The target is a protein listed as lysozyme, possibly a single domain of it. Its binding site centres on a helix and the loop and strand that follow, with the end of the chain alongside.

Target sequence: MIYVSSNEEINYSPKNYVEEVVTNIGMLLKVCKEEQPLNRDFSFDSDLIDKNINVVENRITSQLLEMFRKYEPRAILKTTEIKMTDKHNNDFDIELGIEVINIE

Starting antibody Fv: VH: QVQLVQSGAEVKKPGASVKVSCKASGYTFTDYNMNWVRQATGQGLEWMGWIFRERDYTGYAQKFQGRVTMTRNTSISTAYMELSSLRSEDTAVYYCAREGDDDQGLALGYWGQGTTVTVSS VL: QSVLTQPPSVSAAPGQKVTISCSGSSSNVDYLFFSWYQQLPGTAPKLLIYDTKPASSGIPDRFSGSKSGTSATLGITGLQTGDEADYYCGTLDVDSLYGWVFGGGTKLTVL

Predicted starting complex, target first:
Amino acid sequence: MIYVSSNEEINYSPKNYVEEVVTNIGMLLKVCKEEQPLNRDFSFDSDLIDKNINVVENRITSQLLEMFRKYEPRAILKTTEIKMTDKHNNDFDIELGIEVINIE
Amino acid sequence: QVQLVQSGAEVKKPGASVKVSCKASGYTFTDYNMNWVRQATGQGLEWMGWIFRERDYTGYAQKFQGRVTMTRNTSISTAYMELSSLRSEDTAVYYCAREGDDDQGLALGYWGQGTTVTVSS
Amino acid sequence: QSVLTQPPSVSAAPGQKVTISCSGSSSNVDYLFFSWYQQLPGTAPKLLIYDTKPASSGIPDRFSGSKSGTSATLGITGLQTGDEADYYCGTLDVDSLYGWVFGGGTKLTVL
Repeated sequence: MIYVSSNEEINYSPKNYVEEVVTNIGMLLKVCKEEQPLNRDFSFDSDLIDKNINVVENRITSQLLEMFRKYEPRAILKTTEIKMTDKHNNDFDIELGIEVINIE
Repeated sequence: QVQLVQSGAEVKKPGASVKVSCKASGYTFTDYNMNWVRQATGQGLEWMGWIFRERDYTGYAQKFQGRVTMTRNTSISTAYMELSSLRSEDTAVYYCAREGDDDQGLALGYWGQGTTVTVSS
Repeated sequence: QSVLTQPPSVSAAPGQKVTISCSGSSSNVDYLFFSWYQQLPGTAPKLLIYDTKPASSGIPDRFSGSKSGTSATLGITGLQTGDEADYYCGTLDVDSLYGWVFGGGTKLTVL
């Protein structure tokens, strides 16, 4: 299991097959995160935070599965986790668990 | 208008190979993945594999790994599926299927007419 | 490998409502969409439902889908004799290179 986070810098000099895939997934993840309507999906109500996180995780997972298949089919998405970094500002990071496969 | 036109019916003996073609029109061929699905008479749909839109990367169902090869010729917008070491249980209708438009995600939005392959002694 | 289970057949009279279930057996399908395909006799399958809605404007809104966890349901209201067909659910199998998995199909008979 390889983990890729939205807060990581992109490796523009990948040295092998796995690093190439991880770089591409990192770029897709940043695009997917930037497309999220942050303020519309999150609330300061503590009862709604966990529900909103699950909804956003499911939407992000569905979008990433489509993007992986369209743009980086060498990666299999295993887990998607949202980590709130500031609940009051709805700031968050996304962490993906992936497997890299050989499809040649 | 998206259209997928497949090659004609084939009759093969066990142990032979078959190569089915799927000519695409009405869209930019390299913008979408191409899938292959088969259906034996009176049976359900069975996904065989796909070929990636940008490069000749392929993913095959485990059942067909080692017997199937999917290729394409982008200059004539045509995808190919070749199945080797044919058996009687490979008798089926073979479909090419393209992923749908952007609002349909990865769903198989466009299908060829099907190619009947009959494997008999 | 994921398996999608459908009833082998359902039937109802014209004008009535029918539902067709599709049950998954893998936790990896919890966050995937489902699609539904209609196959009229002697024809190729046709994409009917993407996720929960008709896949195109040519498909009547009396066709609908729903999803709950690893299960999906196709709903058809106002049944017509022309709806008599085989119906397949499908989703992506995350563990098999994002390959398609289809249900075994449900034969709808309109009495």

All structures and binding outcomes here are computed, and none has been measured. Numbering runs sequentially along each chain. Binder residues are marked heavy or light, and all others belong to the target.

## Round 1: light D95W

Light D95, in CDR-L3, grazes target K78. True or false: tryptophan here would cost some binding.

Prediction: False; binding is retained. The ring rests on L77 and K78, and light Y98 reaches P73, but light Y31 loses its backbone hydrogen bond to S62. These changes may cancel. The starting design remains the baseline, the best design so far.

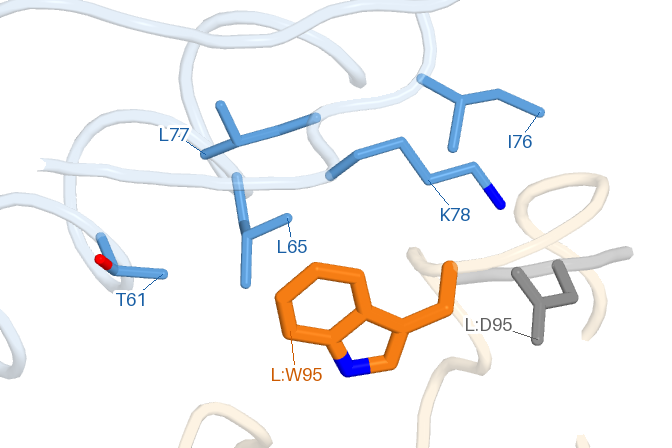
Light D95W near target T61, L65, I76, L77 and K78, with the old side chain gray, the new one orange and target residues blue. These views use one predicted model apiece and draw its polar contacts as dashes; only those that persist from model to model count as bonds in the text.

## Round 2: light L97F

Light L97 brushes target R69, I76, I101 and I103. Does the binder attach better with phenylalanine?

Prediction: No, about as before. The ring settles against I101, apparently too peripheral a contact to matter. The baseline stays.

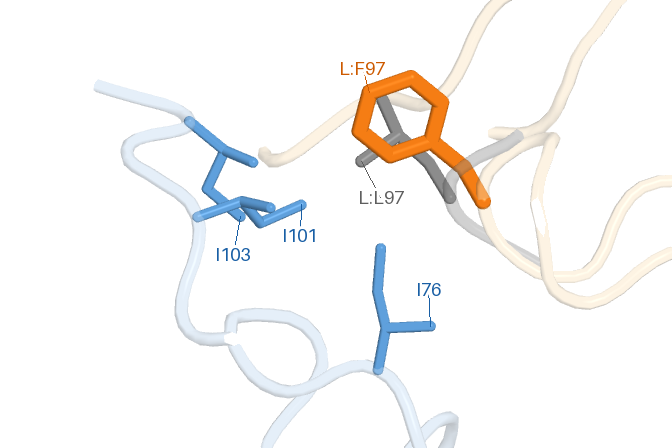
Light L97F beside target I76, I101 and I103.

## Round 3: heavy F52E

Heavy F52, in CDR-H2, lies against target K70, Y71 and P73. Does the glutamate variant bind less or more avidly?

Prediction: Less avidly, and it is dropped. No reliable pose emerges, though burying a charge against this surface may be costly.

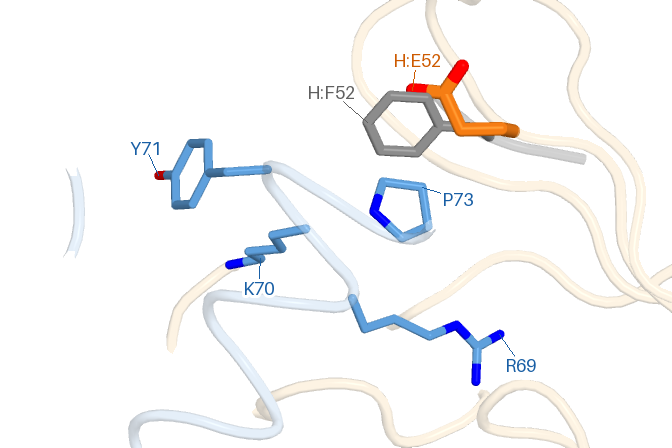
Heavy F52E beside target R69, K70, Y71 and P73.

## Round 4: heavy R53H + heavy L106F + light L32G + light G99P

Heavy R53 hydrogen-bonds to the target's K70 backbone and touches Y71. Heavy L106 meets E66, R69 and K70, light L32 meets L65, and light G99 has no steady partner. Gain, loss or no real change?

Prediction: Loss. The variant cannot be placed with confidence, and no single substitution can be blamed. None is kept.

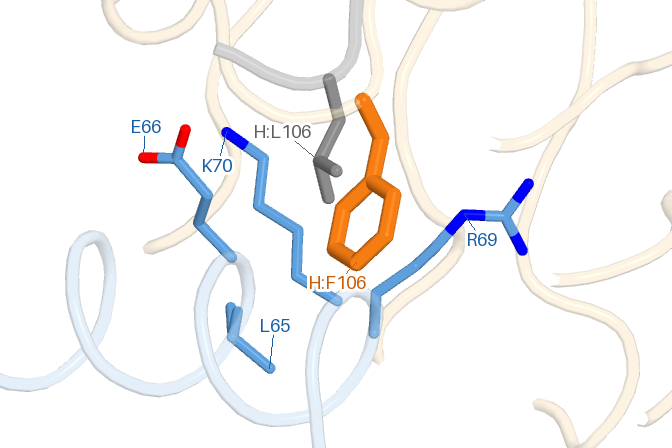
Heavy L106F, overlaid on the earlier pose, near target L65, E66, R69 and K70.

## Round 5: heavy F52M + heavy Y57R + light V94F + light L97W

Heavy F52 covers target K70, Y71 and P73, and heavy Y57 covers R74 and I103. Light V94 touches L65, while light L97 makes only glancing contacts. Does this set weaken the interaction?

Prediction: Yes, so the baseline stays. The pose is uncertain; an arginine facing positively charged R74 is one possible cause.

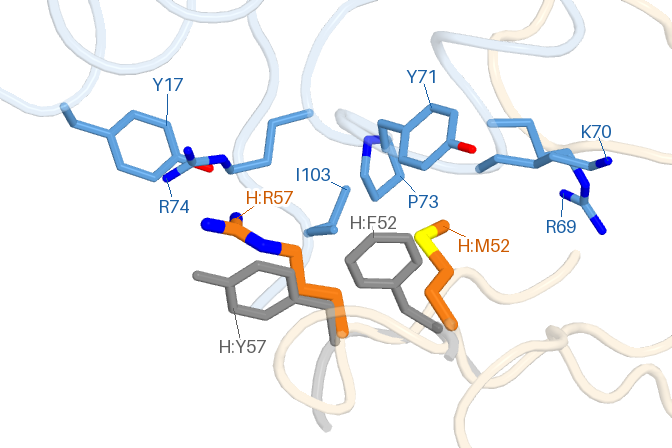
Heavy Y57R + heavy F52M, overlaid on the earlier pose, near target K70, Y71, P73, R74 and I103.

## Round 6: heavy R53Q + heavy Y57H

Heavy R53 holds target Y71 and the K70 backbone, while heavy Y57 leans on R74 and I103. How does this pair rate for binding?

Prediction: Harmful, most likely, and it is discarded. There is no dependable pose, but the shorter side chains may loosen the grip of CDR-H2.

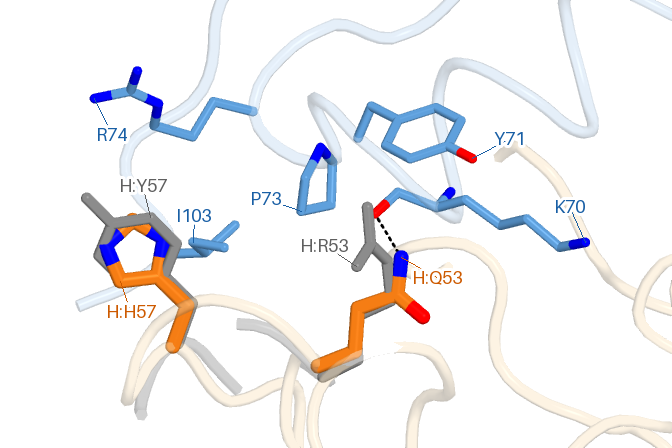
Heavy R53Q + heavy Y57H near target K70, Y71, P73, R74 and I103.

## Round 7: heavy G105K

Heavy G105, in CDR-H3, just reaches target E66. True or false: lysine would cost some binding.

Prediction: True, binding is lost, despite the opposite charge nearby. The pose is unresolved, but the loop may need glycine's small size or flexibility. Glycine stays.

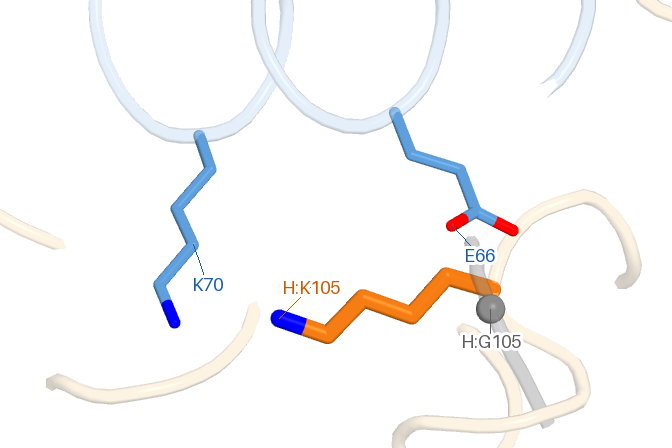
Heavy G105K near target E66 and K70.

## Round 8: heavy D102I + light L32G

Heavy D102 skims target K70, and light L32 rests on L65. Does the binder attach better after these substitutions?

Prediction: No, it attaches less well, and both are dropped. With no trustworthy pose, either the lost negative charge near K70 or the lost hydrophobic contact could be responsible.

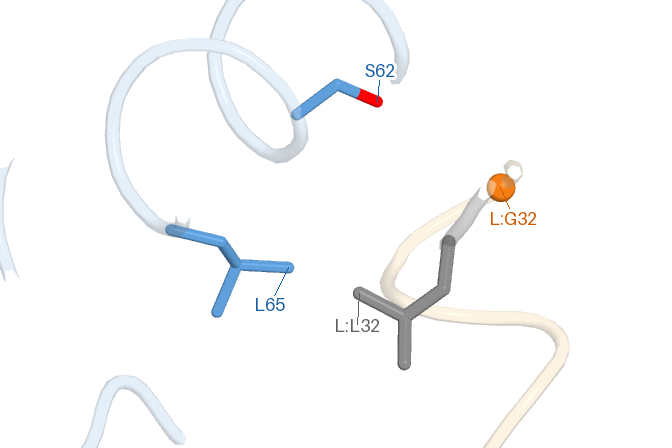
Light L32G, overlaid on the earlier pose, near target S62 and L65.

## Round 9: heavy E99D + light S96W

Heavy E99 forms a salt bridge with target R69, and light S96 has no lasting contact. Does this variant bind less or more avidly?

Prediction: More avidly, and it becomes the baseline. Heavy D99 keeps the salt bridge, while light W96 still lacks a steady partner. Light F33 gains contact with S62 as light L32 leaves L65. The shorter acid may seat R69 better, but the contacts do not separate the two substitutions' effects.

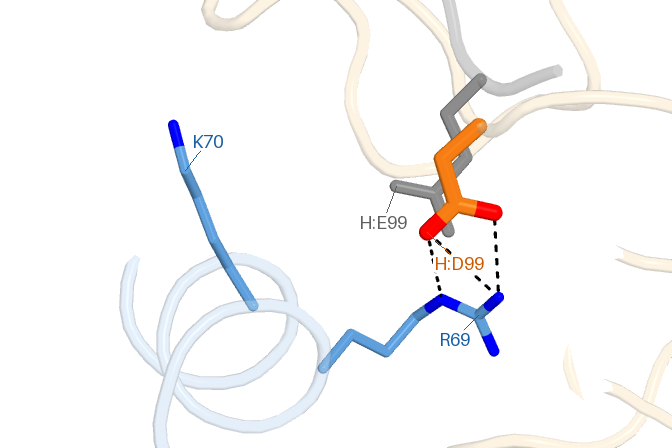
Heavy E99D near target R69 and K70.

## Round 10: heavy D103G

Heavy D103 sits at the edge of target E66. Say we put glycine there: gain, loss or no real change?

Prediction: Gain, and it is carried forward. The heavy G103 backbone hydrogen-bonds to E66, and heavy D99 presses against R69. Removing an acid probably eases repulsion and lets the loop approach, although acidic heavy D102 now also lies near E66.

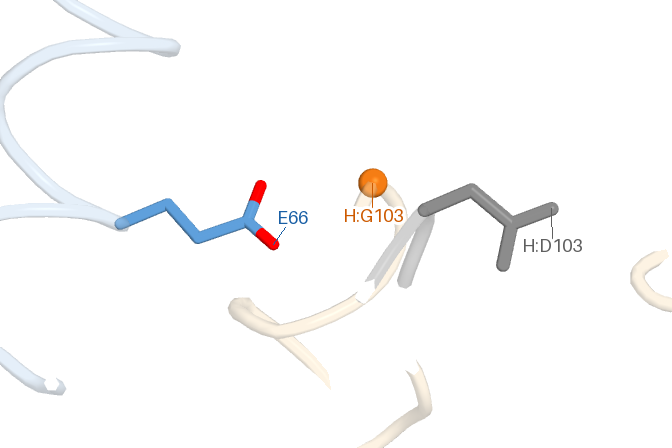
Heavy D103G beside target E66.

## Round 11: heavy F52L + heavy Y57I

Heavy F52 contacts target K70, Y71 and P73, and heavy Y57 contacts R74, I103 and E104. Does replacing both rings weaken the interaction?

Prediction: Yes, greatly, and the baseline stays. No clear pose forms. Branched side chains may fit poorly at one or both positions.

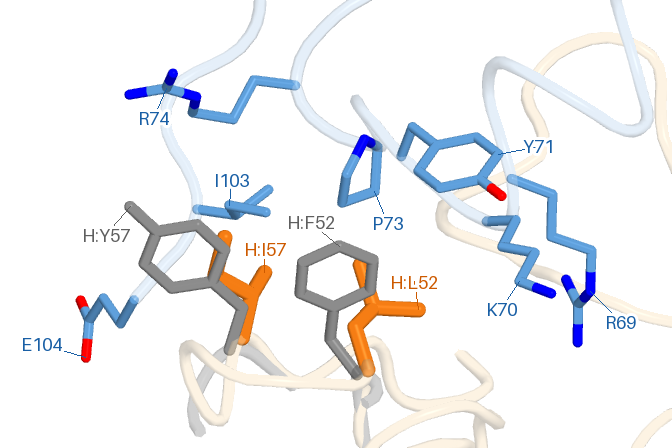
Heavy F52L + heavy Y57I, overlaid on the earlier pose, near target K70, Y71, P73, R74, I103 and E104.

## Round 12: heavy F52N + light D95S + light L97I + light W100L

Heavy F52 still covers target K70, Y71 and P73. In this baseline light D95 forms a salt bridge with K78, light L97 grazes I101, and light W100 grazes R69. How does this set rate?

Prediction: Beneficial, most likely, and all four join the baseline. Heavy N52 hydrogen-bonds to the backbones of R69 and K70 while still touching P73. The new light residues make little or no contact, and the K78 bridge disappears.

The heavy D31 backbone now bonds to K70, heavy W50 gains packing against R69, and heavy Y57 against P73. Heavy R53 gives up its K70 hydrogen bond, and heavy D99 its packing against R69. A small neutral amide plausibly suits this exposed backbone, though its effect is not isolated.

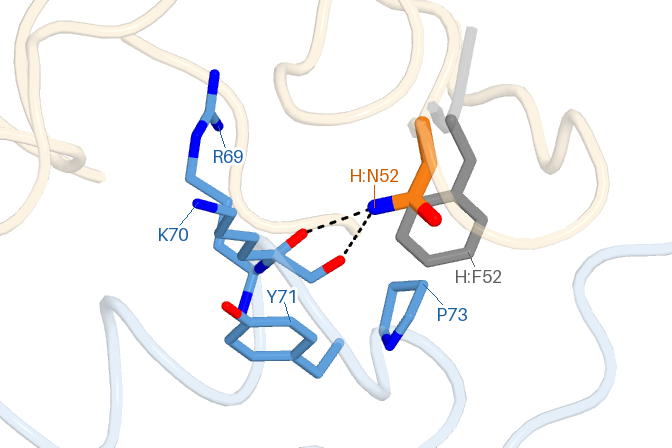
Heavy F52N beside target R69, K70, Y71 and P73.

## Round 13: heavy R53M + light Y98I

Heavy R53 lies along target K70 and Y71. Light Y98 nestles among L65, F68, R69, P73, A75 and I76, hydrogen-bonding to the A75 and L77 backbones and, through its own backbone, to R69. True or false: this pair would cost some binding.

Prediction: True, so neither is kept. Light I98 retains only the backbone bond to R69, heavy M53 has no stable contact, and heavy N52 loses its R69 bond. Isoleucine lacks tyrosine's ring and hydroxyl, which likely explains part of the loss.

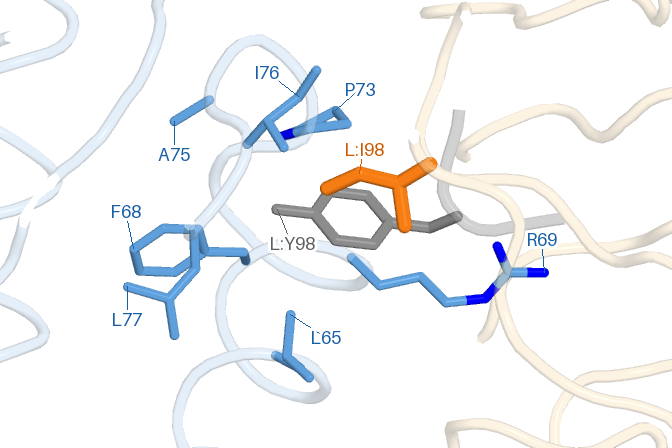
Light Y98I among target L65, F68, R69, P73, A75, I76 and L77.

## Round 14: heavy N33K + heavy D99R

Heavy N33 hydrogen-bonds to the backbone of target R69, and heavy D99 pairs with its charge. Does the binder attach better after these substitutions?

Prediction: No, far less well, and the baseline stays. The pose is unreliable, but replacing these partners with positive charges probably repels R69.

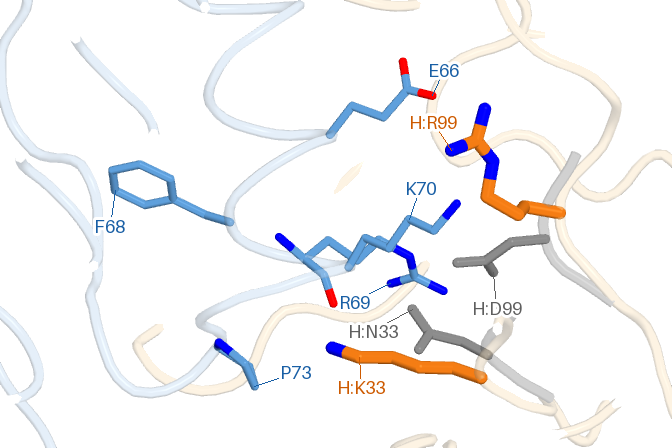
Heavy N33K + heavy D99R, overlaid on the earlier pose, near target E66, F68, R69, K70 and P73.

## Round 15: heavy R53H + heavy G105A + light S95D + light G99P

Heavy R53 touches target K70 and Y71, and the heavy G105 backbone bonds to E66. Light S95 brushes I76, and light G99 brushes R69. Does this variant bind less or more avidly?

Prediction: Less avidly, and it is set aside. Heavy H53 and light D95 keep the old contacts, but heavy A105 touches E66 without the hydrogen bond, and light P99 has no steady contact. Heavy N52 leaves P73, heavy Y57 leaves I103, and heavy D102 moves away from E66. The lost bond and packing may outweigh the eased repulsion.

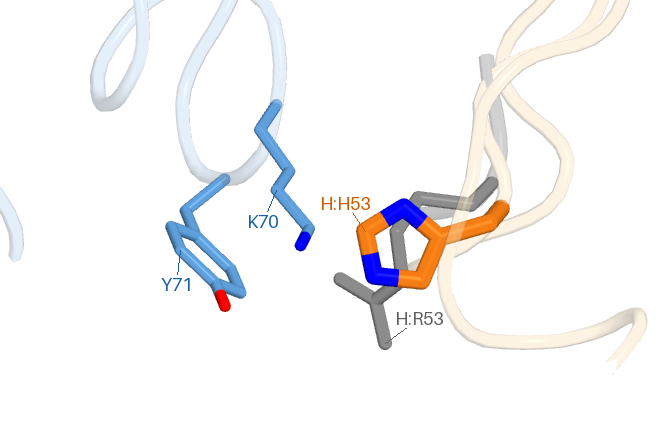
Heavy R53H beside target K70 and Y71.

## Round 16: heavy E54N + light V94T

Heavy E54 skims target K70 and Y71, and light V94 rests on L65. Gain, loss or no real change?

Prediction: No real change, so the baseline stays. Heavy N54 bonds to the Y71 backbone with no evident net benefit. Light T94 keeps the L65 contact, probably because threonine is shaped like valine.

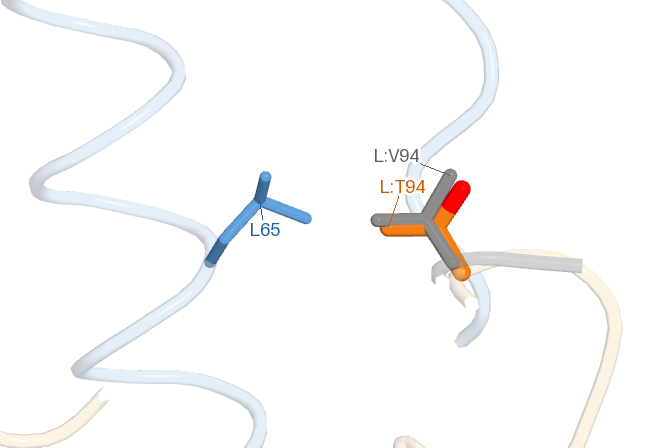
Light V94T beside target L65.

## Round 17: heavy R55K

Heavy R55 sits close to target R74, another positive charge. Does lysine weaken the interaction?

Prediction: No, it is essentially unaffected. Heavy K55 makes no steady contact, suggesting that the repulsion costs little. Arginine stays.

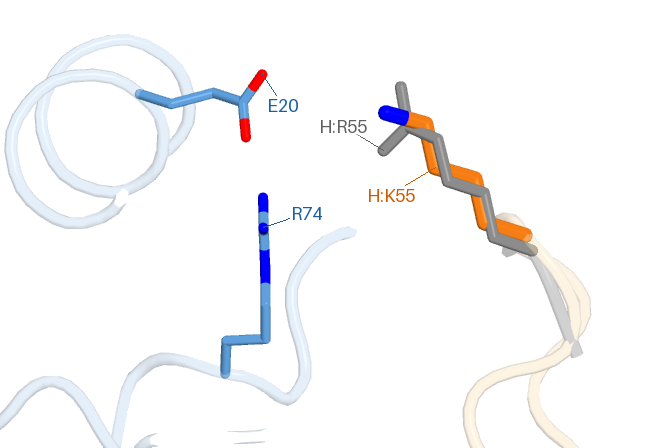
Heavy R55K near target E20 and R74.

## Round 18: heavy G105D + light G99M

Heavy G105 bonds to target E66 through its backbone, and light G99 just reaches R69. How does this pair rate?

Prediction: Harmful, most likely, and it is not kept. Heavy D105 gains a backbone bond to R69 but presses its charge against E66, while light M99 finds no stable partner. Heavy L106 gains contact with R69, light Y50 bonds to E66, and heavy D102 moves off E66. However, the backbone bonds from heavy D31 to K70 and heavy G103 to E66 break. Crowding and repulsion probably disturb the loop.

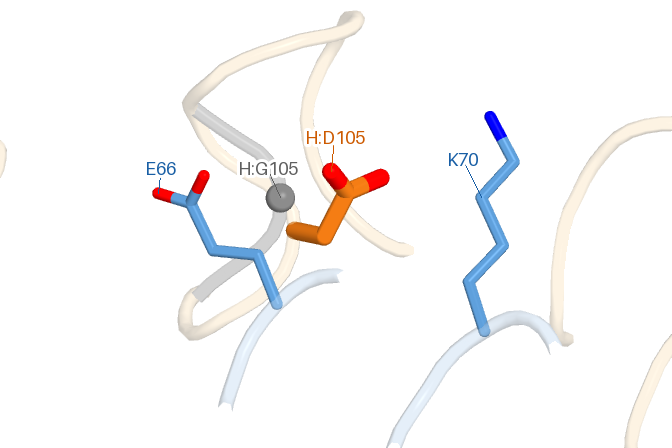
Heavy G105D near target E66 and K70.

## What the predictions favor

The best design comes from round 12 and carries heavy F52N + heavy E99D + heavy D103G + light D95S + light S96W + light L97I + light W100L. It is predicted to bind far better than the start, with moderate confidence in its interface.

Final sequence: VH: QVQLVQSGAEVKKPGASVKVSCKASGYTFTDYNMNWVRQATGQGLEWMGWINRERDYTGYAQKFQGRVTMTRNTSISTAYMELSSLRSEDTAVYYCARDGDDGQGLALGYWGQGTTVTVSS VL: QSVLTQPPSVSAAPGQKVTISCSGSSSNVDYLFFSWYQQLPGTAPKLLIYDTKPASSGIPDRFSGSKSGTSATLGITGLQTGDEADYYCGTLDVSWIYGLVFGGGTKLTVL

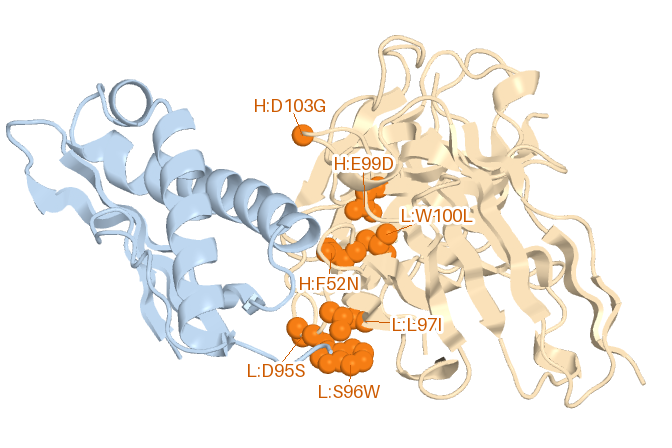
The final complex, with the target pale blue, the binder pale orange and side chains that differ from the start as orange spheres.

The predictions favor a binder built around target R69, with a short acid at heavy 99, neutral amides at heavy 33, 35 and 52, and tryptophan at heavy 50. Tyrosines flank this centre: light Y98 reaches from the helix to the strand's backbone, and heavy Y57 covers P73, R74 and I103. Heavy R53 lies along K70 and Y71, while heavy L106, light L92 and light V94 give L65 hydrophobic partners. Target E66 is best met by backbone hydrogen bonds, with glycines at heavy 103 and 105.

The predictions argue against glutamate at heavy 52 and lysine at heavy 105. Combined substitutions also caution against positive charges around R69, other side chains at heavy 105, and replacing heavy R53 or either tyrosine.